Scientist: The surface our minibinder covers on this Pseudomonas phage tail assembly chaperone takes in a strand, nearby loops and a leucine-rich helical patch.
The target is: MKIYYNESTGYVTALTATILANLPSLEIPDLSDYLEQLNTGLVPRVVSGELVWETDRAAAWDMIRARRDELLVCADHALNIVYDEARIAQTDPDQERIRAIAEYRQALRDITLAADPAAVVWPQKPWI
The 63-residue starting binder is: MSKEEELKEVMRDQIRQYKSIKYALRMAVRAAVDGFGYPANSKETRELIEKLFDEALEKVRAE

Co-folded model of the target and the binder:
């Protein structure tokens, strides 16, 4: 079984036993290992005639942004609760909780400043 | 063997090896465009890929 790849980018374009004339290829000695690596979400690429495995950075950033947006919605709900509690009690809103939520939201917005999806550290929720 | 027949052979091998039909289709599109040189963002290319993939899938399932 061979992989065929784009010569300029190294990304794998096909996996087949069929001989495709005039296309760059590598023989895969252990097909089960190759398929297992794909199943972990790694992306195969041929660099200088050798197979290497990379994280799909675009997909990883998309997942991180989706989770950030979900957590921002949760933070909005937590803030609404702070104001609702104050209205029911006829008191000023809890300023320490408001500040903690605001700082958490800013940490979430800053999550994309990480150089690498693997380097992302999620801030802890300041509410129970 | 024609380009279309070669592409369909690739599709069959990938359907046999990949556990996800969704992934097999994604890789079929990549093979057609990046490997075989079919035009990207073409209705005709999409229709051809879908036709060939359906034929490849039918044959693999009949095995």
């Amino acid at each position: 079984m061979k992989i065929y790849y784009n010569e300029s980018t190294g990304y794998v374009t096909a996996l087949t036993a069929t001989i495709l004339a005039n296309l760059p290829s590598l023989e895969i000695p252990d097909l089960s290992d190759y398929l297992e690596q794909l199943n972990t979400g790694l992306v195969p690429r041929v660099v200088s005639g050798e197979l290497v495995w990379e994280t799909d950075r675009a997909a990883a950033w998309d997942m991180i942004r989706a989770r950030r947006d979900e957590l921002l919605v949760c933070a909005d709900h937590a803030l609404n609760i702070v104001y609702d509690e104050a209205r029911i009690a006829q008191t000023d809103p809890d300023q320490e909780r408001i500040r903690a939520i605001a700082e958490y939201r800013q940490a979430l917005r800053d999550i994309t400043l990480a150089a690498d999806p693997a380097a992302v550290v999620w801030p802890q929720k300041p509410w129970i | 063997m024609s380009k279309e027949e070669e592409l369909k052979e690739v599709m069959r091998d990938q359907i046999r090896q990949y556990k996800s039909i969704k992934y097999a289709l994604r890789m079929a599109v990549r093979a057609a465009v990046d490997g075989f040189g079919y035009p990207a963002n073409s209705k005709e290319t999409r229709e051809l890929i879908e036709k060939l993939f359906d034929e490849a899938l039918e044959k693999v399932r009949a095995e």

Colleague: The structures and binding effects we're discussing all come from computation rather than measurement. Each mutant is compared with the reference, meaning the best design so far.

Scientist: What does F36D do to binding?

Colleague: It sharply weakens predicted binding. Phe36, in the binder's second helix, rests against target Leu20, and with aspartate there the binder has no reliable placement. A short, charged side chain is probably a poor partner for that leucine.

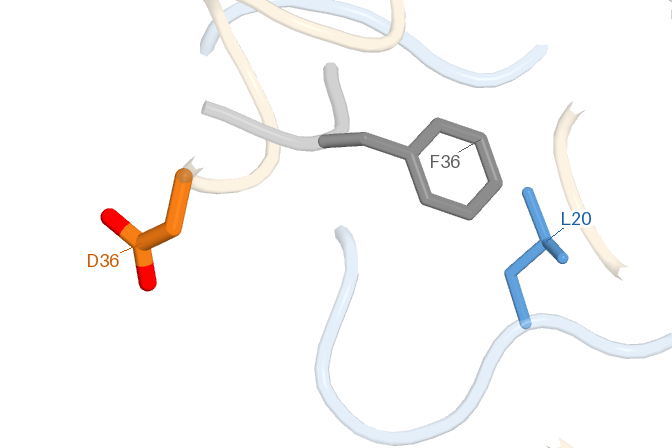
F36D is overlaid on the reference pose beside target Leu20, with the old side chain gray, the new one orange and target residues blue. In every panel, a dashed line is a polar contact in that particular model; the text follows the consensus of the predictions, so the two can differ.

Scientist: Does Y18L improve binding to the target?

Colleague: No, predicted binding is far worse. The binder's loop residue Tyr18 lies against target Leu15, Leu35 and Leu38, whereas the mutant finds no convincing fit. Leucine is hydrophobic too, so the reach and breadth of the ring may be what matters.

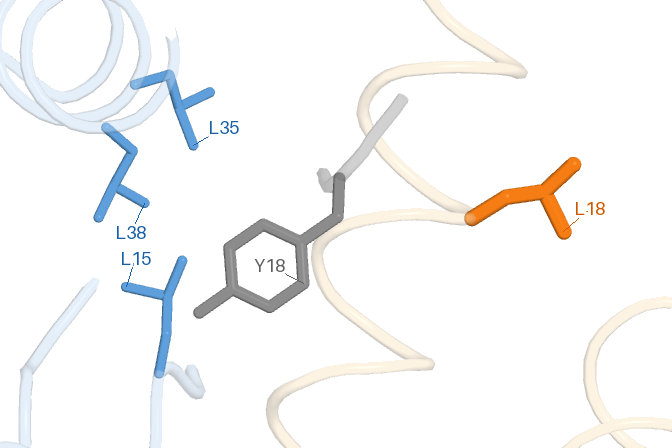
Y18L is overlaid on the reference pose with target Leu15, Leu35 and Leu38.

Scientist: Should I prioritize Q14Y when choosing which binders to make?

Colleague: No, deprioritize it; expected binding falls steeply. Gln14, in the binder's first helix, touches target Leu15 and hydrogen-bonds to its backbone. The mutant's placement is uncertain, perhaps because a bulky ring cannot reproduce the amide's bond in that space.

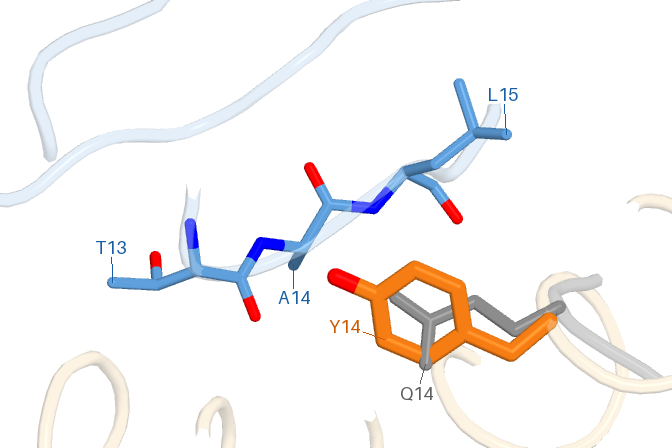
Q14Y is overlaid on the reference pose with target Thr13, Ala14 and Leu15.

Scientist: Pick the word for the E9H mutant's binding: stronger or weaker?

Colleague: Neither; it's predicted to be about equal. Glutamate and histidine at this first-helix position both lean on target Thr18, suggesting that the contact doesn't need a negative charge. The reference keeps Glu9.

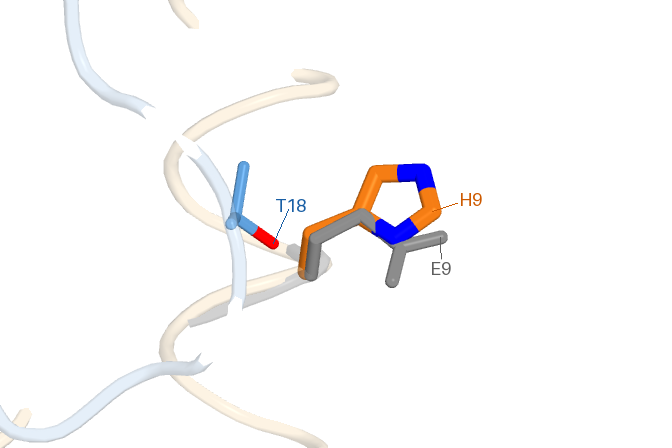
E9H is shown beside target Thr18.

Scientist: True or false: relative to the reference, E9D, V10A and D34E together would favor binding.

Colleague: False; they're predicted to disfavor it heavily. Binder Glu9 meets target Thr18, binder Val10 sits against target Thr16 and Leu20, and Asp34, in the binder's second helix, grazes target Asn6 and Thr13. No dependable complex emerges for the mutant. Shrinking the valine may remove useful nonpolar contact, but its share isn't isolated.

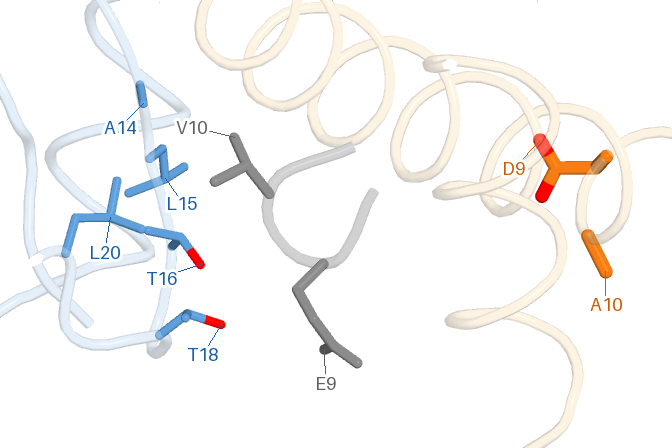
V10A and E9D are overlaid on the reference pose with target Ala14, Leu15, Thr16, Thr18 and Leu20.

Scientist: What do Y23W, A31Q and D34E do to binding?

Colleague: They greatly weaken modelled binding. Along the binder's second helix, Tyr23 brushes target Leu38, Ala31 shares a backbone-to-backbone hydrogen bond with target Thr13, and Asp34 makes only glancing contact. All the replacements are larger, so crowding is plausible, but the mutant's position is too uncertain to tell.

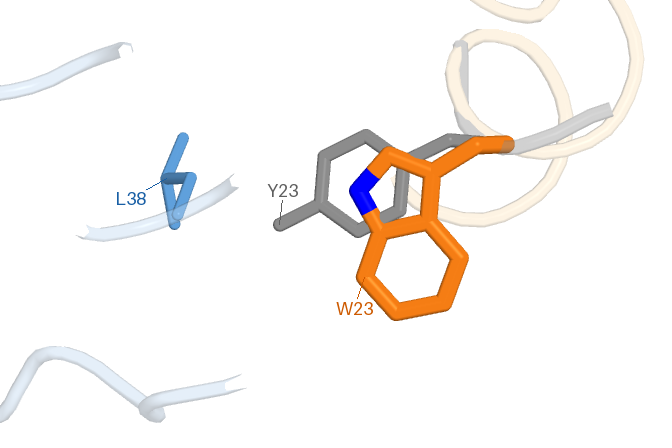
Y23W is overlaid on the reference pose beside target Leu38.

Scientist: Does G35A improve binding?

Colleague: Yes, predicted binding improves, and this mutant becomes the reference. Like the glycine, binder Ala35 only skims target Thr13 and Leu23, so its own contacts don't explain the gain. Its neighbor Asp34, however, now settles against target Thr13. Alanine favors helices more than glycine does and may steady this part of the second helix.

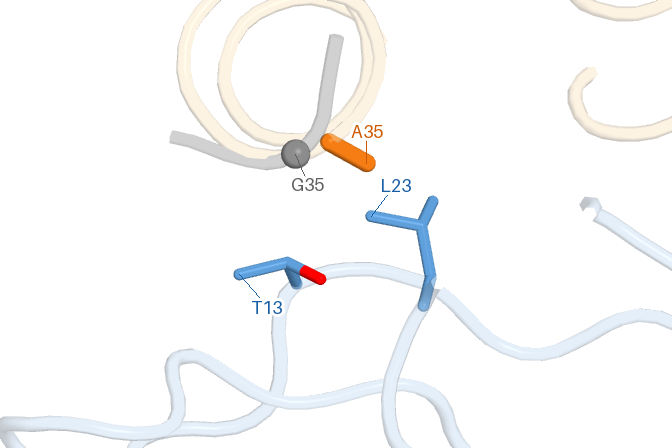
G35A is shown with target Thr13 and Leu23.

Scientist: Should I prioritize the mutant with E9L, D13M and Q17M?

Colleague: No; computed binding drops sharply, leaving no trustworthy arrangement. In the reference, binder Glu9 is peripheral, but binder Asp13 hydrogen-bonds to target Thr16 and the backbone of Ala17. Binder Gln17 nestles among target Met1, Leu15, Leu31 and Leu35. Methionine cannot replace the aspartate's bonds, a possible cause that can't be separated from the other mutations.

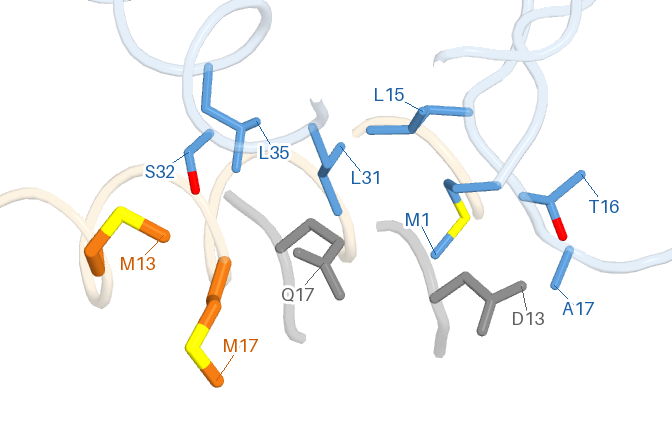
D13M and Q17M are overlaid on the reference pose with target Met1, Leu15, Thr16, Ala17, Leu31, Ser32 and Leu35.

Scientist: Stronger or weaker with Q17G, S20N and R30K?

Colleague: Weaker, in the prediction. Binder Gly17 retains just a faint touch on target Leu31 and Leu35. Binder loop position 20 has no consistent contact either way, while position 30 trades contact with target Thr13 for a hydrogen bond to the Val12 backbone. Uncovering the hydrophobic patch may cost more than that bond returns.

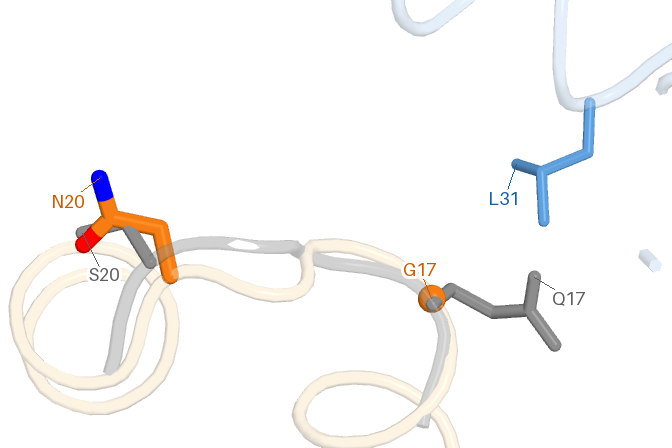
Q17G and S20N are shown with target Leu31, with the reference binder overlaid on the mutant's pose.

Scientist: True or false: E6L, K19S and A31T together would favor binding.

Colleague: True, as modelled, and all three join G35A in the reference. In the binder's first helix, Glu6 hardly reaches target Ile19 and Leu20, whereas Leu6 lies against Thr18 and Leu20. In the binder's loop, Lys19 has no stable partner, but Ser19 hydrogen-bonds to target Asn39. Binder Thr31, like the alanine, bonds to the target's Thr13 backbone. Binder Val10 also gains contact with target Thr18, and binder Met27 with target Thr13. Both nonpolar coverage and the new bond could help, though no single mutation can take the credit.

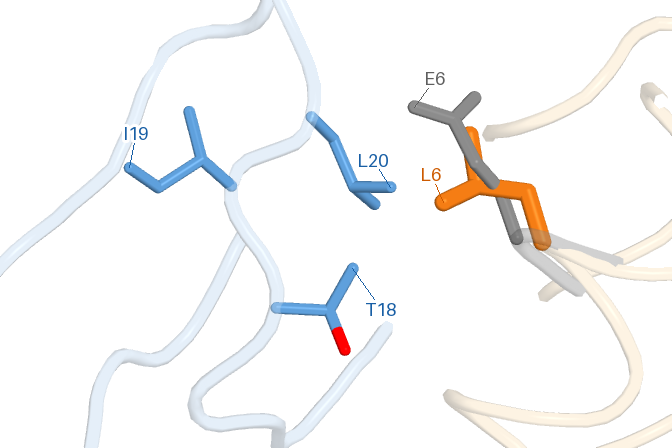
E6L is shown with target Thr18, Ile19 and Leu20.

Scientist: What do S19V, R30I and T31E do to binding?

Colleague: They weaken it severely in the prediction, and no credible complex forms. In this reference, binder Ser19 bonds to target Asn39, while binder Arg30 and Thr31 bond to the backbone of target Val12 and Thr13, respectively. Valine and isoleucine side chains cannot hydrogen-bond, and glutamate brings a charge near the strand. Which change matters most is unresolved.

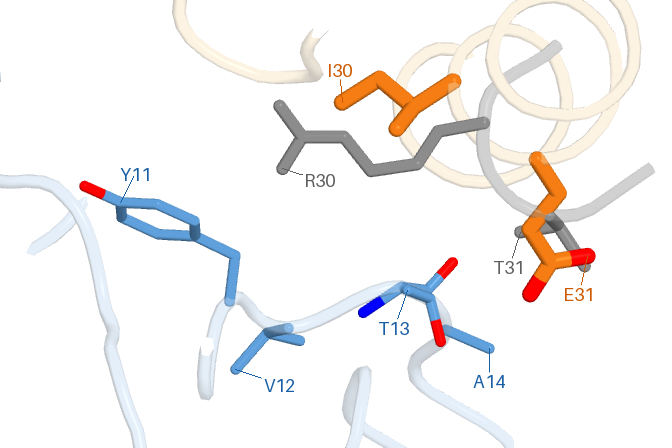
T31E and R30I are shown with target Tyr11, Val12, Thr13 and Ala14.

Scientist: Does R30L alone improve binding?

Colleague: No, it's predicted to be roughly neutral, so Arg30 stays. Binder Leu30 gives up the hydrogen bond to target Val12 but still presses against Thr13. That bond appears dispensable here, with leucine perhaps standing in for the nonpolar stem of arginine.

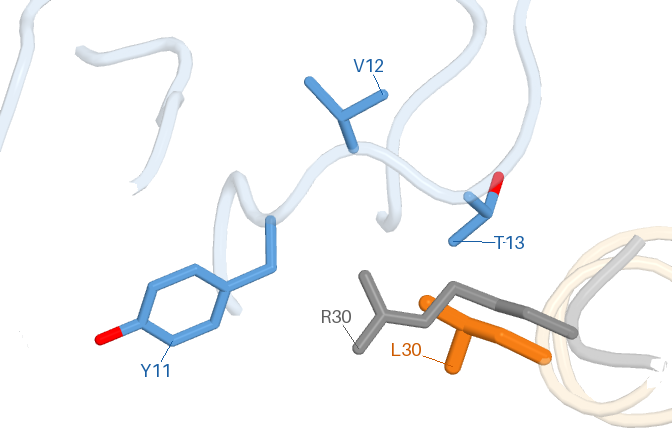
R30L is shown with target Tyr11, Val12 and Thr13.

Scientist: Should I prioritize the combination of Q14A, Y18H and S19G?

Colleague: No, deprioritize it; expected binding falls. Binder Ala14 loses the bond to the target's Leu15 backbone, and binder Gly19 loses the one to target Asn39. Binder His18 keeps target Leu15 but lets go of Leu35 and Leu38, and binder Gln17 also slips off Leu35. The cost is plausibly spread over these polar and hydrophobic losses.

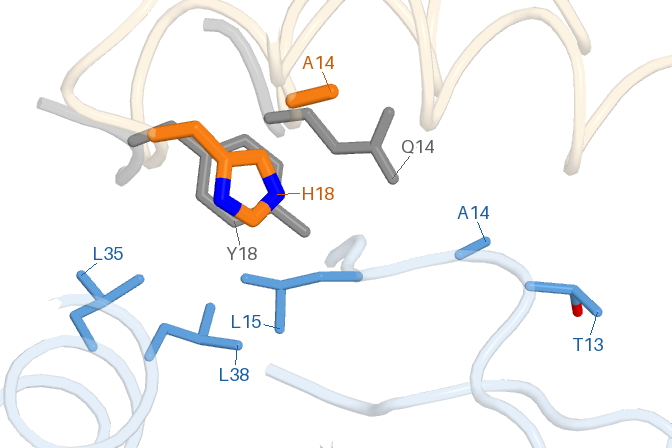
Y18H and Q14A are shown with target Thr13, Ala14, Leu15, Leu35 and Leu38.

Scientist: Which word fits binding with Q17Y, M27S and F36V: stronger or weaker?

Colleague: Weaker, by a wide predicted margin, with no clear binding position. In the reference, binder Gln17 covers the methionine and leucine patch, binder Met27 meets target Val12 and Thr13, and binder Phe36 meets target Leu20. Serine and valine may be too small to maintain those contacts, but this mutant can't separate their effects from the tyrosine's.

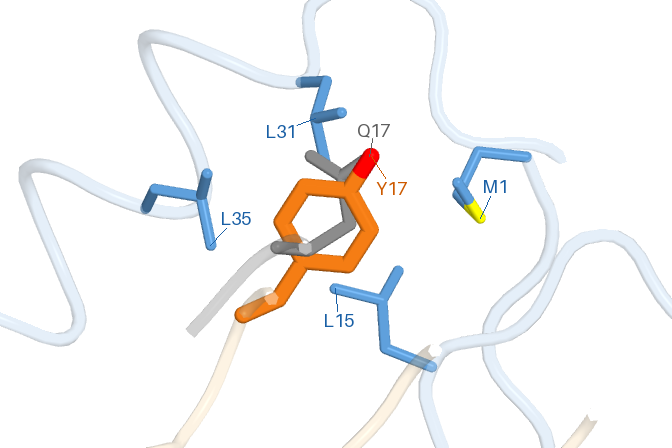
Q17Y, from the combined mutant, is shown with target Met1, Leu15, Leu31 and Leu35.

Scientist: True or false: Q17Y by itself would favor binding.

Colleague: False; computed binding is essentially unaffected, and Gln17 stays. Binder Tyr17 loses target Leu15 but still covers Met1, Leu31 and Leu35. Since the ring is tolerated alone, the previous loss probably involves M27S, F36V or the combination.

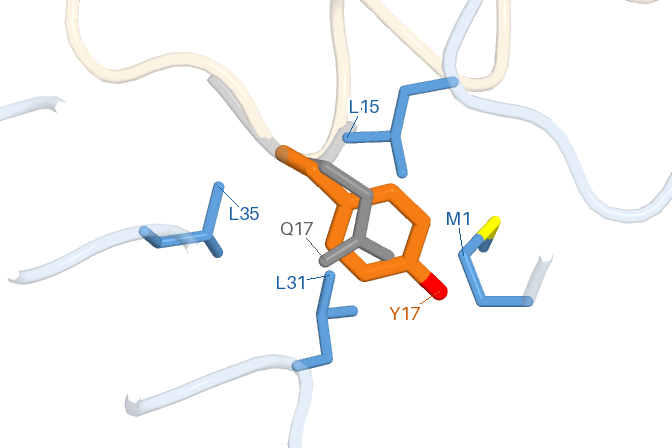
Q17Y alone is shown with target Met1, Leu15, Leu31 and Leu35.

Scientist: What does E9D do to binding?

Colleague: Nothing notable; predicted binding holds steady, and Glu9 stays. The shorter aspartate only grazes target Thr18, so that contact seems to contribute little. This points toward V10A or D34E in the earlier mutant containing E9D, although the reference has changed since.

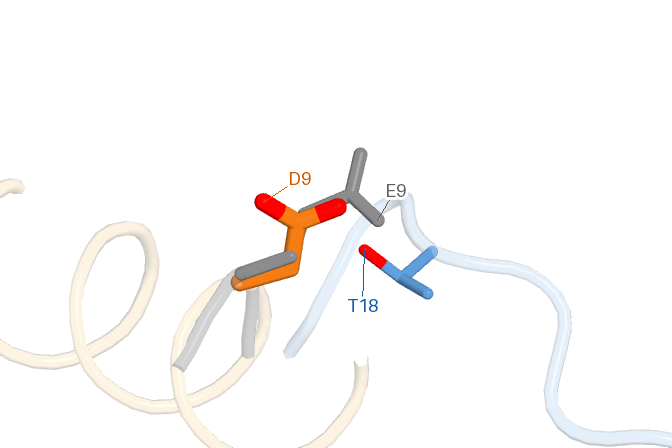
E9D is shown beside target Thr18.

Scientist: Which design comes out best overall?

Colleague: The one carrying E6L, K19S, A31T and G35A. Its predicted binding is far better than the starting binder's, and its interface is modelled with confidence.
Its sequence is: MSKEELLKEVMRDQIRQYSSIKYALRMAVRTAVDAFGYPANSKETRELIEKLFDEALEKVRAE

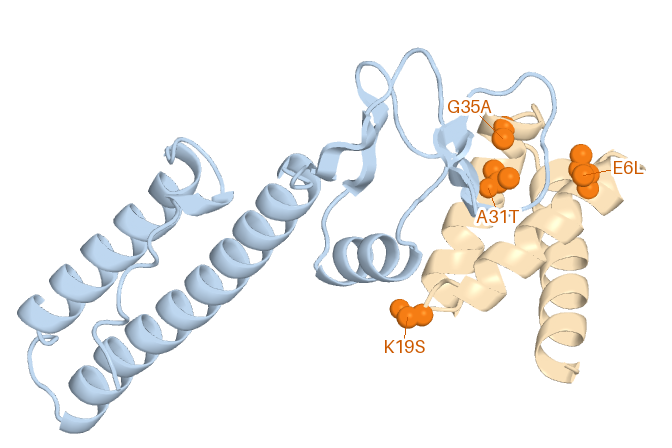
The final complex shows the target in pale blue and the binder in pale orange, with side chains that differ from the start as orange spheres.

Scientist: So what does this target want from a binder?

Colleague: The predictions favor hydrogen bonds along the target's strand, combined with cover for its hydrophobic patches. Binder Asp13 and Gln14 supply polar groups for the target stretch from Leu15 to Ala17, while a compact residue at binder position 31, threonine or alanine, bonds to the target's Thr13 backbone. Binder Met27 adds nonpolar contact nearby.

Around target Leu20, they favor the binder's hydrophobic Leu6, Val10 and Phe36. At the target's helical leucines, they favor tyrosine at binder position 18 and a substantial side chain, glutamine or tyrosine, at 17, with the small, polar Ser19 reaching target Asn39. Alanine is preferred to glycine at binder position 35, and positions 9 and 30 allow some variation.

The clearest things to avoid in the binder are aspartate at 36, leucine at 18 and tyrosine at 14, each predicted to be very costly alone. More tentatively, since the evidence comes from combined mutations, avoid shrinking the side chains that cover the target, removing the polar groups at 13, 14 and 19, or putting a long side chain at 31.